A nanobody against the S1 motif domain of bS1, edit by edit

The target is the S1 motif domain of small ribosomal subunit protein bS1 from Rhodopseudomonas palustris.

Target sequence: NEKVFGVIFNQVKGGFTVDLDGAVAFLPRSQVDIRPIRDVAPLMNNSQPFQILKMDRRRGNIVVSRR

The binder is a nanobody, and this is the version everything starts from.

Starting design: QVQLQESGGGLVQAGGSLRLSCAASGNVLKRYQMGWYRQAPGKERELVASIIVSDTAKYADSVKGRFTISRDNAKNTVYLQMNSLKPEDTAVYYCAALHYGYNEEKGRLVPVTGYWGQGTQVTVSS

Modelled complex:
Amino acid sequence: NEKVFGVIFNQVKGGFTVDLDGAVAFLPRSQVDIRPIRDVAPLMNNSQPFQILKMDRRRGNIVVSRR
Amino acid sequence: QVQLQESGGGLVQAGGSLRLSCAASGNVLKRYQMGWYRQAPGKERELVASIIVSDTAKYADSVKGRFTISRDNAKNTVYLQMNSLKPEDTAVYYCAALHYGYNEEKGRLVPVTGYWGQGTQVTVSS
């Protein structure tokens, strides 16, 4: 239920990279919006709230959602 | 195509300062985490400083308080301001753009082939 602010900055296979104030997280494409989004360009490089879905500091694994 | 070109290296006396520049092609600074690395003769390349799109910077312990990484998105350029230089700072300095891929089997982002400049020599004399 926690929200964090981040910036989508690059596209990778299966989704996007998100900058969470210096930490890099993965945003799966299905987690961008509840609806399919055709053009993600307006979402890039803008600070937005995300919900953390998975966080494993030992592996450096952070997964977020924008839904 | 990502292309990176460093400049600003040279010979300087201990205690002196240099500012390195890294000119990047295209929209690299908006899409990649950027870093400065260095490699002294006979040693492995090591991270000196990195900066991500949020402008959050990280530094190696050996350079904290002396070096500052910054960027100018309008000029598509990353800088490394190096103050209070020491002979042990002597190395070839490289600009790098980090690239990531999502590994579904591991469930996490993993580094993939990054992009590197050709390097610029910094020599600090006693």

Everything below, structures and outcomes alike, is computed; no one has yet checked any of it at the bench.

Does I52F, in CDR2, strengthen or weaken the complex with the target? It does neither, by the prediction, so the starting design remains the best so far. Ile52 packs on the target's Phe9 and Asp19. Phe52 keeps Asp19, gives up Phe9, and reaches Gly22 and Val24 instead. Around it, the binder's Val53 gains a backbone hydrogen bond to Asp19, the Lys58 side chain bonds to the backbone of Gly22, and Tyr100 packs on Val24. One hydrophobic side chain replaces another, and the gains and the loss may simply offset each other.

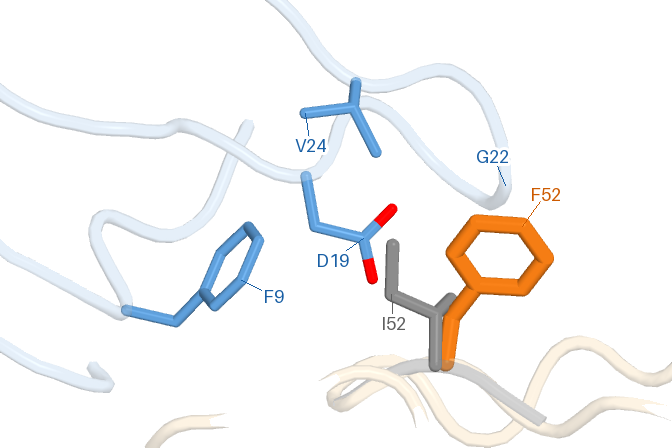
Close-up of I52F with the target's Phe9, Asp19, Gly22 and Val24; the old side chain is grey, the new one orange and the target's residues blue. Here and below, any dashes link polar atoms that lie close in one sampled model; only those that persist from model to model count as bonds in the text.

I'd welcome your opinion on whether I52P and S54G in CDR2, together with Y102N in CDR3, push the affinity of the binder up or down. Down, and a long way, according to the model; the starting design stays in place. Before the edits, Ile52 packs on Phe9 and Asp19, Ser54 makes both a backbone and a side-chain hydrogen bond to Asp19, and Tyr102 packs on Phe26. Afterwards the model settles on no reliable pose, so there are no new contacts to read. Glycine has no side chain to replace serine's bond to Asp19, which may be part of the trouble, but the three edits can't be separated.

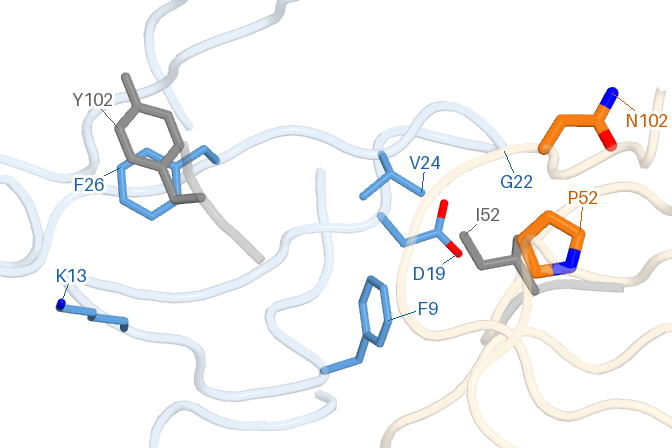
Close-up of I52P and Y102N, laid onto the earlier design's pose, near the target's Phe9, Asp19, Val24 and Phe26.

Does R108G, in CDR3, favour binding or disfavour it? Neither, it seems: the predicted change is negligible, and the edit is not kept. Arg108 packs on the target's Asn61, while Gly108 hardly reaches it. Since removing the whole side chain costs so little, that packing probably contributes little to the modelled binding.

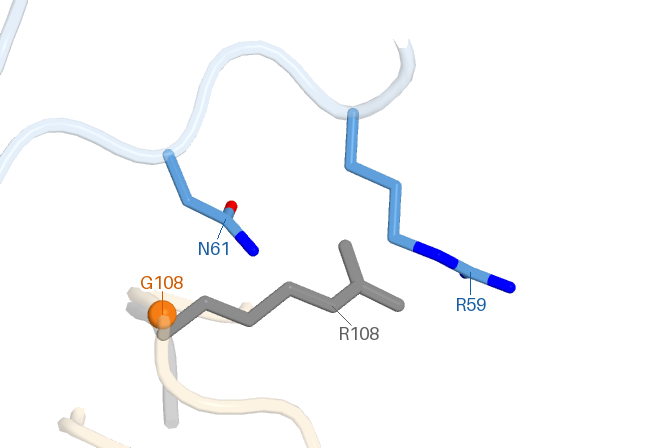
Close-up of R108G beside the target's Arg59 and Asn61.

Does the trio T56L in CDR2, Y100H and L109K in CDR3 strengthen or weaken the complex with the target? It weakens it severely in the prediction, and the starting design is still the best so far. Thr56 hydrogen-bonds to Asp21 and packs on Asp21 and Gly22; Tyr100 only grazes Val12 and Thr17; Leu109 packs on Thr17, Val24, Ala25 and Phe26. With all three changed, the model finds no dependable pose. A charged lysine is a poor substitute for leucine among Val24, Ala25 and Phe26, so L109K is a reasonable suspect, though no more than that.

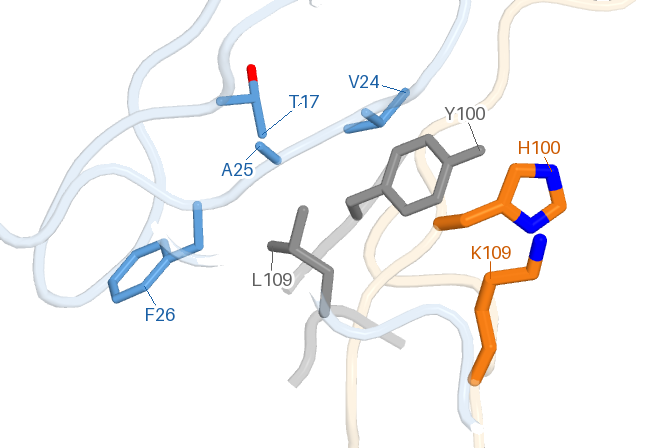
Close-up of Y100H and L109K, laid onto the earlier design's pose, near the target's Thr17, Val24, Ala25 and Phe26.

I'd welcome your opinion on whether T56V, in CDR2, pushes the affinity of the binder up or down. Up, the model says, and Val56 is carried forward in the new best design so far. Thr56 hydrogen-bonds to the target's Asp21 and packs on Asp21 and Gly22. Val56 loses the hydrogen bond but keeps the packing. The two side chains are close in size, so the likely difference is polarity: valine gives up less than threonine does when it is buried against the target.

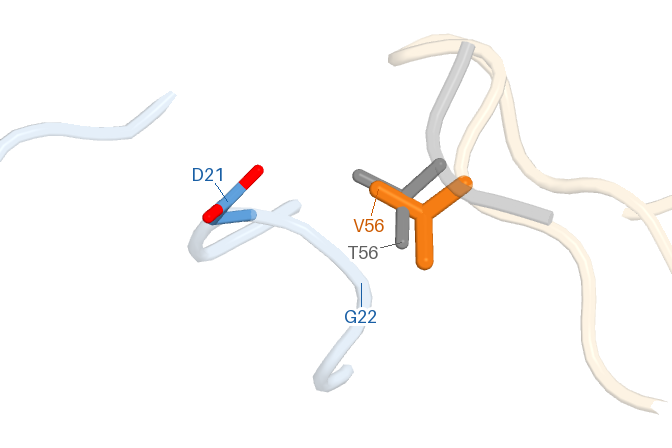
Close-up of T56V beside the target's Asp21 and Gly22.

Does the combination of R31G in CDR1, I52L in CDR2 and H99I in CDR3 favour binding or disfavour it? It disfavours it heavily in the prediction, and the design with Val56 stays. Arg31 makes a backbone hydrogen bond to Asn10, packs on Asn10 and Met44, and hydrogen-bonds to Asn45 through its side chain. Ile52 packs on Phe9, Asp19 and Gly22, and His99 hydrogen-bonds to Asn10. The variant has no trustworthy pose. Glycine can't replace arginine's side-chain contacts, and isoleucine can't replace histidine's hydrogen bond; either loss could matter here.

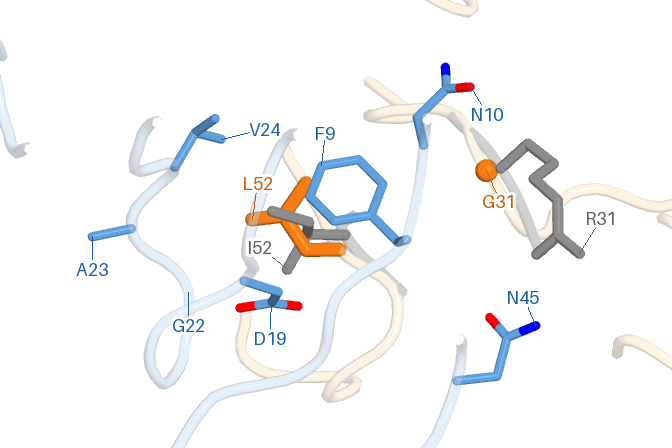
Close-up of R31G and I52L with the target's Phe9, Asn10, Asp19, Gly22 and Asn45.

Does pairing R31E in CDR1 with S54R in CDR2 strengthen or weaken the complex with the target? The prediction is that it weakens it greatly, so neither edit is kept. Arg31 is the residue that touches Asn10, Met44 and Asn45, and Ser54 holds Asp19 with two hydrogen bonds, one from its backbone and one from its side chain. No convincing pose survives the pair. An arginine at position 54 might look attractive next to the acidic Asp19, but it is far bulkier than serine and may not fit. The contacts alone can't say which edit does the harm.

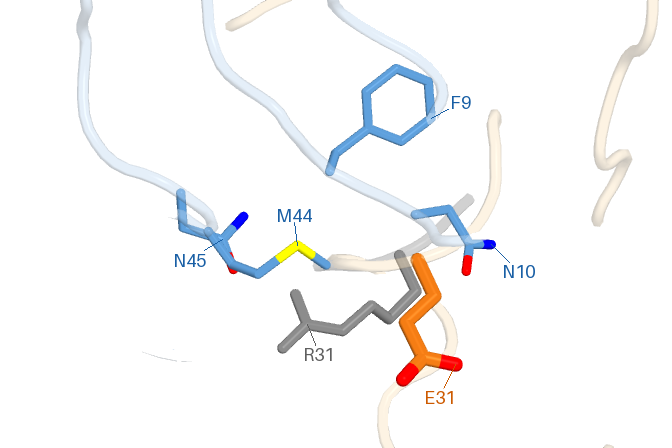
Close-up of R31E, laid onto the earlier design's pose, near the target's Phe9, Asn10, Met44 and Asn45.

I'd welcome your opinion on whether R31Q in CDR1 plus I52L in CDR2 pushes the affinity of the binder up or down. Down, in the model's view, though this time the pose holds; the best design so far is unchanged. Gln31 keeps the backbone hydrogen bond to Asn10 but loses the packing on Asn10 and Met44 and the hydrogen bond to Asn45. Leu52 keeps Asp19 and Gly22 and swaps Phe9 for Val24, while Val53 gains a backbone hydrogen bond to Asp19. The losses gather at position 31, where glutamine is shorter than arginine and may not reach as far.

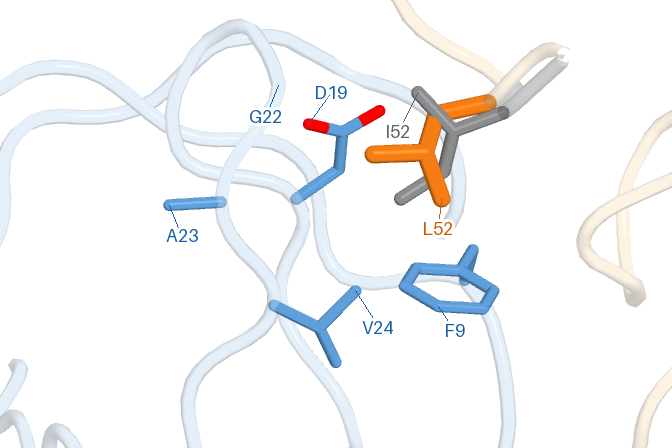
Close-up of I52L with the target's Phe9, Asp19, Gly22, Ala23 and Val24.

Does the set Y32F in CDR1, I52L in CDR2 and L109T in CDR3 favour binding or disfavour it? It disfavours it strongly, as predicted, and is dropped. Tyr32 makes only fleeting contact with Phe9 and Asn10. Ile52 packs on Phe9, Asp19 and Gly22, and Leu109 on Val24, Ala25 and Phe26. The model gives no firm pose for the variant. Threonine is smaller and more polar than leucine, so it probably covers that hydrophobic patch less well, but the other two edits can't be cleared.

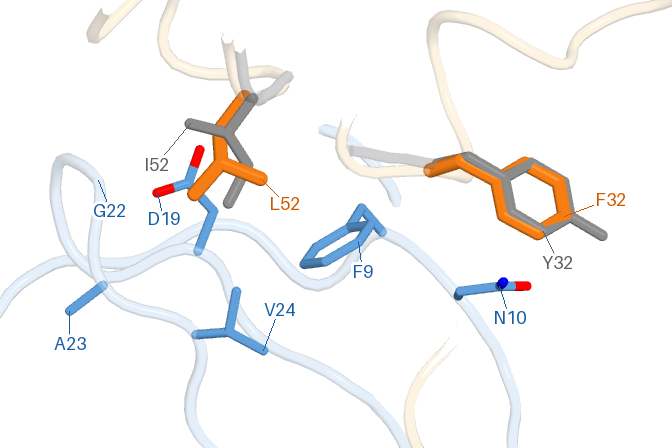
Close-up of Y32F and I52L with the target's Phe9, Asn10, Asp19, Gly22 and Val24.

Does Q33V in CDR1, joined by I52F and S54T in CDR2, strengthen or weaken the complex with the target? It strengthens it, by the prediction, and all three edits go into the new best design so far. Gln33 barely meets Phe9 and Val24, whereas Val33 packs on Phe9. Phe52 exchanges Phe9 for Val24 and keeps Asp19 and Gly22. Thr54 retains both of serine's hydrogen bonds to Asp19 and adds packing on Val7 and Asp19. Nearby, Val53 now packs on Val7 and makes a backbone hydrogen bond to Asp19, and the Lys58 side chain bonds to the backbone of Gly22. The extra hydrophobic contact probably helps, but the credit belongs to the group: I52F alone makes no clear difference in the starting design.

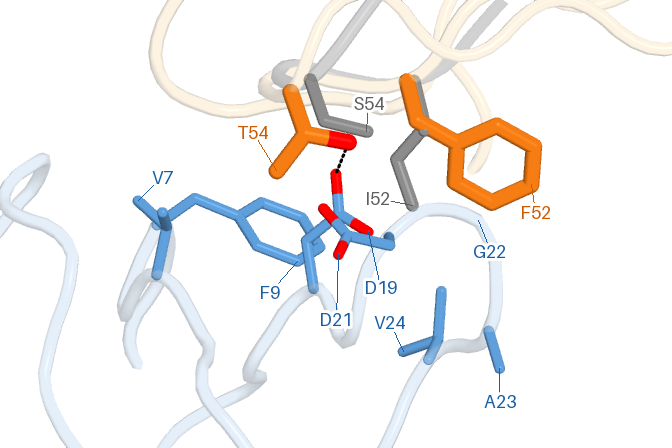
Close-up of I52F and S54T with the target's Val7, Phe9, Asp19, Gly22 and Val24.

I'd welcome your opinion on whether L109Y, in CDR3, pushes the affinity of the binder up or down. Down, the model suggests, so Leu109 stays. Leucine packs on Thr17, Val24, Ala25 and Phe26; tyrosine keeps Thr17 and Phe26, adds Val12, and loses Val24 and Ala25. Elsewhere His99 gains a hydrogen bond to Asn10, Tyr100 packs on Phe9, and the Arg108 side chain bonds to the backbone of Arg59. Against that, Arg31 loses its packing on Asn10 and its hydrogen bond to Asn45, and Phe52 leaves Val24. Tyrosine is larger than leucine, and making room for it may be what disturbs its neighbours.

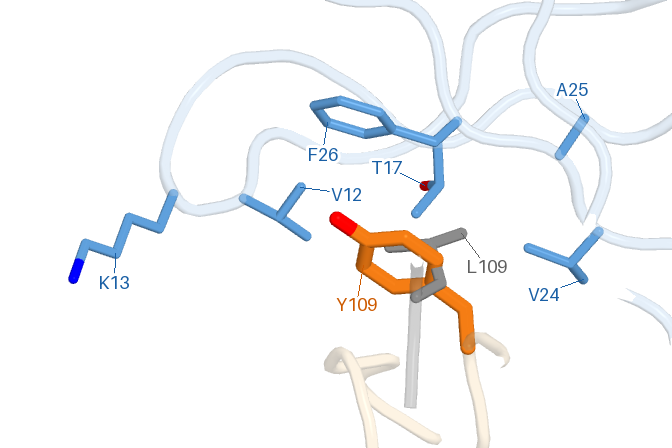
Close-up of L109Y with the target's Val12, Thr17, Val24, Ala25 and Phe26.

Does the CDR3 pair R108Q and L109R favour binding or disfavour it? It disfavours it, and by a large margin in the prediction; both edits are left behind. Arg108 packs on Asn61 and lies near the target's Arg59, a residue of like charge. Leu109 packs on Thr17, Val24, Ala25 and Phe26. The variant has no reliable pose. Position 108 tolerates glycine in the starting design, so suspicion falls more on a charged arginine taking leucine's place among hydrophobic residues, though the pair doesn't prove it.

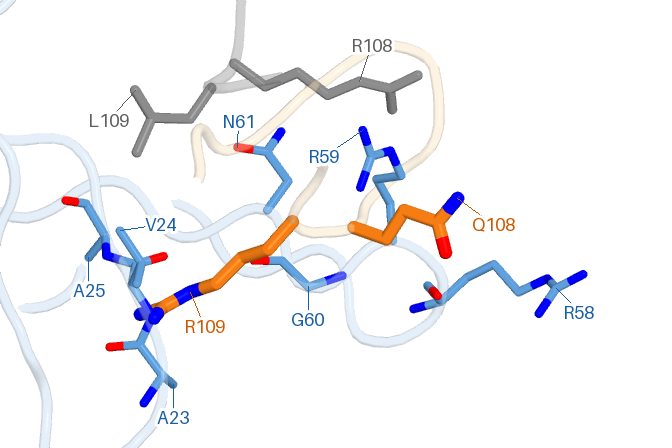
Close-up of R108Q and L109R, laid onto the earlier design's pose, near the target's Val24, Ala25, Phe26, Arg59 and Asn61.

Do Y102M, V110P and P111D, all in CDR3, strengthen or weaken the complex with the target? They do neither to any clear degree in the model, and the best design so far stands. Tyr102 packs on Phe26; Met102 packs on both Ala25 and Phe26. Position 110 goes from no steady contact to a faint one with Arg59 and Asn61, and position 111 has no steady contact before or after. Meanwhile Leu109 loses its packing on Thr17, Ala25 and Phe26. Methionine's hydrophobic contact may make up for part of that loss.

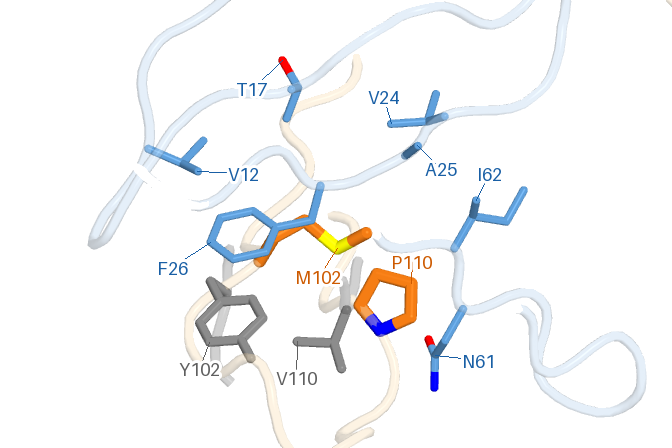
Close-up of Y102M and V110P with the target's Thr17, Ala25, Phe26 and Asn61.

I'd welcome your opinion on whether Y102K and T113K, both in CDR3, push the affinity of the binder up or down. Up, by the model's reckoning, and both lysines join the new best design so far. Lys102 still packs on Phe26, as Tyr102 does, and position 113 has no steady contact either way. Arg108 gains packing on Gly60 and is no longer close to the like-charged Arg59, while Arg31 loses its packing on Asn10 and Leu109 its packing on Thr17. These contacts pull in both directions and don't really explain the gain, nor do they show which lysine matters.

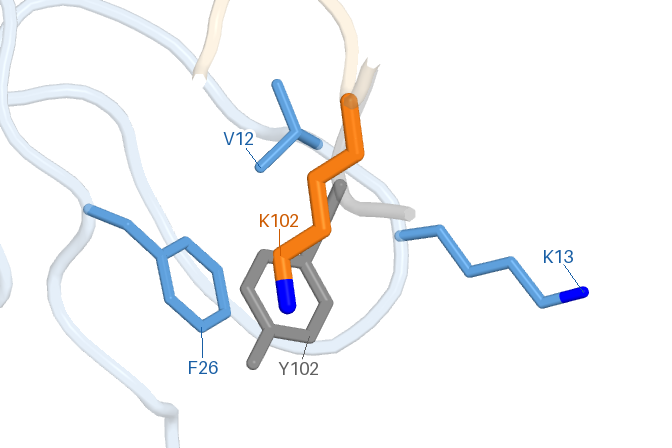
Close-up of Y102K with the target's Val12, Lys13 and Phe26.

Does V53R in CDR2, made together with L109V in CDR3, favour binding or disfavour it? It disfavours it badly, the model predicts, and the best design so far keeps Val53 and Leu109. Val53 packs on Val7, Phe9 and Asp19 and makes a backbone hydrogen bond to Asp19; Leu109 packs on Val12, Val24, Ala25 and Phe26. No sound pose remains. A large, charged arginine is an unlikely match for Val7 and Phe9, but the shorter valine at position 109 could also contribute.

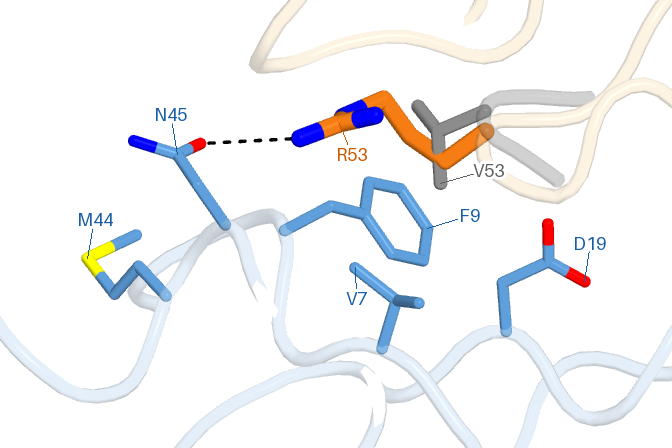
Close-up of V53R with the target's Val7, Phe9, Asp19, Met44 and Asn45.

Does N103S, in CDR3, strengthen or weaken the complex with the target? Neither, as far as the prediction can tell, and Asn103 stays. The residue has no steady contact with the target as asparagine or as serine, which fits the lack of effect.

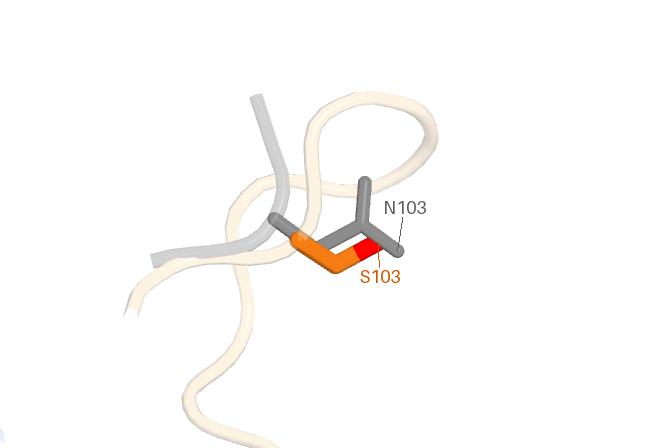
Close-up of N103S, with no target residue near enough to be drawn.

I'd welcome your opinion on whether F52R in CDR2 with G107P in CDR3 pushes the affinity of the binder up or down. Sharply down, the model indicates, and neither edit is kept. Phe52 packs on Asp19, Gly22 and Val24, and Gly107 makes a backbone hydrogen bond to Asn61. The variant yields no dependable pose. Arginine gives up phenylalanine's aromatic, uncharged surface, and proline stiffens the backbone where glycine is flexible; either could be to blame.

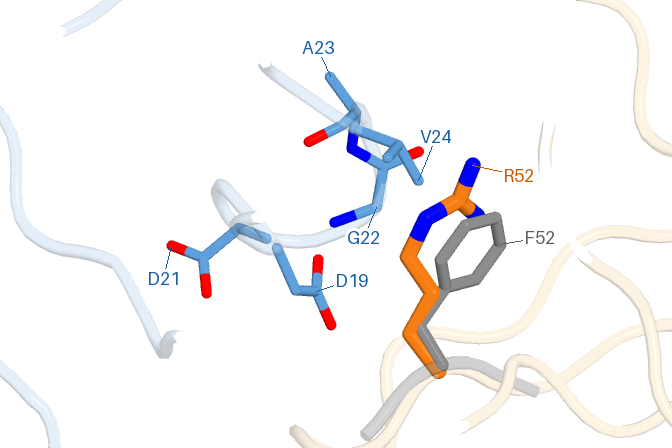
Close-up of F52R, laid onto the earlier design's pose, near the target's Asp19, Gly22 and Val24.

That was the last variant. The overall best design carries Q33V, I52F, S54T, T56V, Y102K and T113K, and is predicted to bind far better than the starting design.

Final design: QVQLQESGGGLVQAGGSLRLSCAASGNVLKRYVMGWYRQAPGKERELVASIFVTDVAKYADSVKGRFTISRDNAKNTVYLQMNSLKPEDTAVYYCAALHYGKNEEKGRLVPVKGYWGQGTQVTVSS

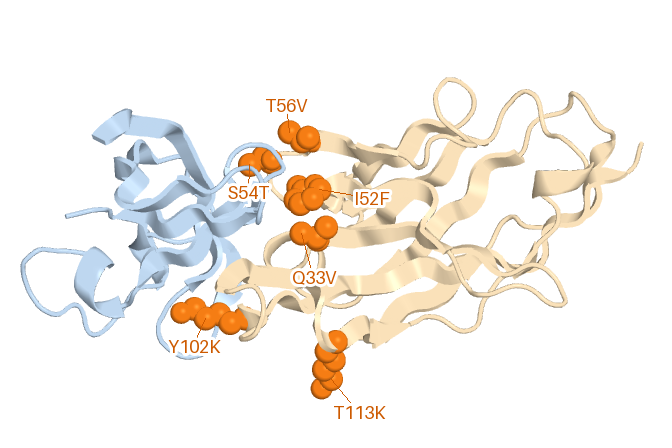
The whole final complex, with the target pale blue, the binder pale orange, and the side chains that differ from the start shown as orange spheres.

So what does this target want from a binder? The predictions favour a hydrophobic CDR2 with a small hydroxyl residue in the middle. Position 52 suits phenylalanine over Asp19, Gly22 and Val24, position 53 valine against Val7 and Phe9, and position 56 valine, the one gain here that rests on a single edit. Position 54 suits serine or threonine, which hold Asp19. In CDR1, valine at 33 covers Phe9, though it was only tried in a group, and arginine at 31 reaches Met44 and Asn45; every replacement tried at 31 came in a losing variant, though never alone.

In CDR3, leucine at 109 is the residue to protect. It fills the patch of Val12, Val24, Ala25 and Phe26, and tyrosine, tested alone, is predicted to be worse; lysine, arginine, threonine and valine all appear in failed combinations. Position 102 is more forgiving, accepting tyrosine, methionine or lysine over Phe26. Gly107 is best left alone for its backbone bond to Asn61, while the side chain at 108 seemed dispensable in the starting design.

What the predictions advise against is charge at 52, 53 or 109, proline at 52 or 107, and a bulky residue at 54, with the caution that each of these failed in company, so the blame is shared.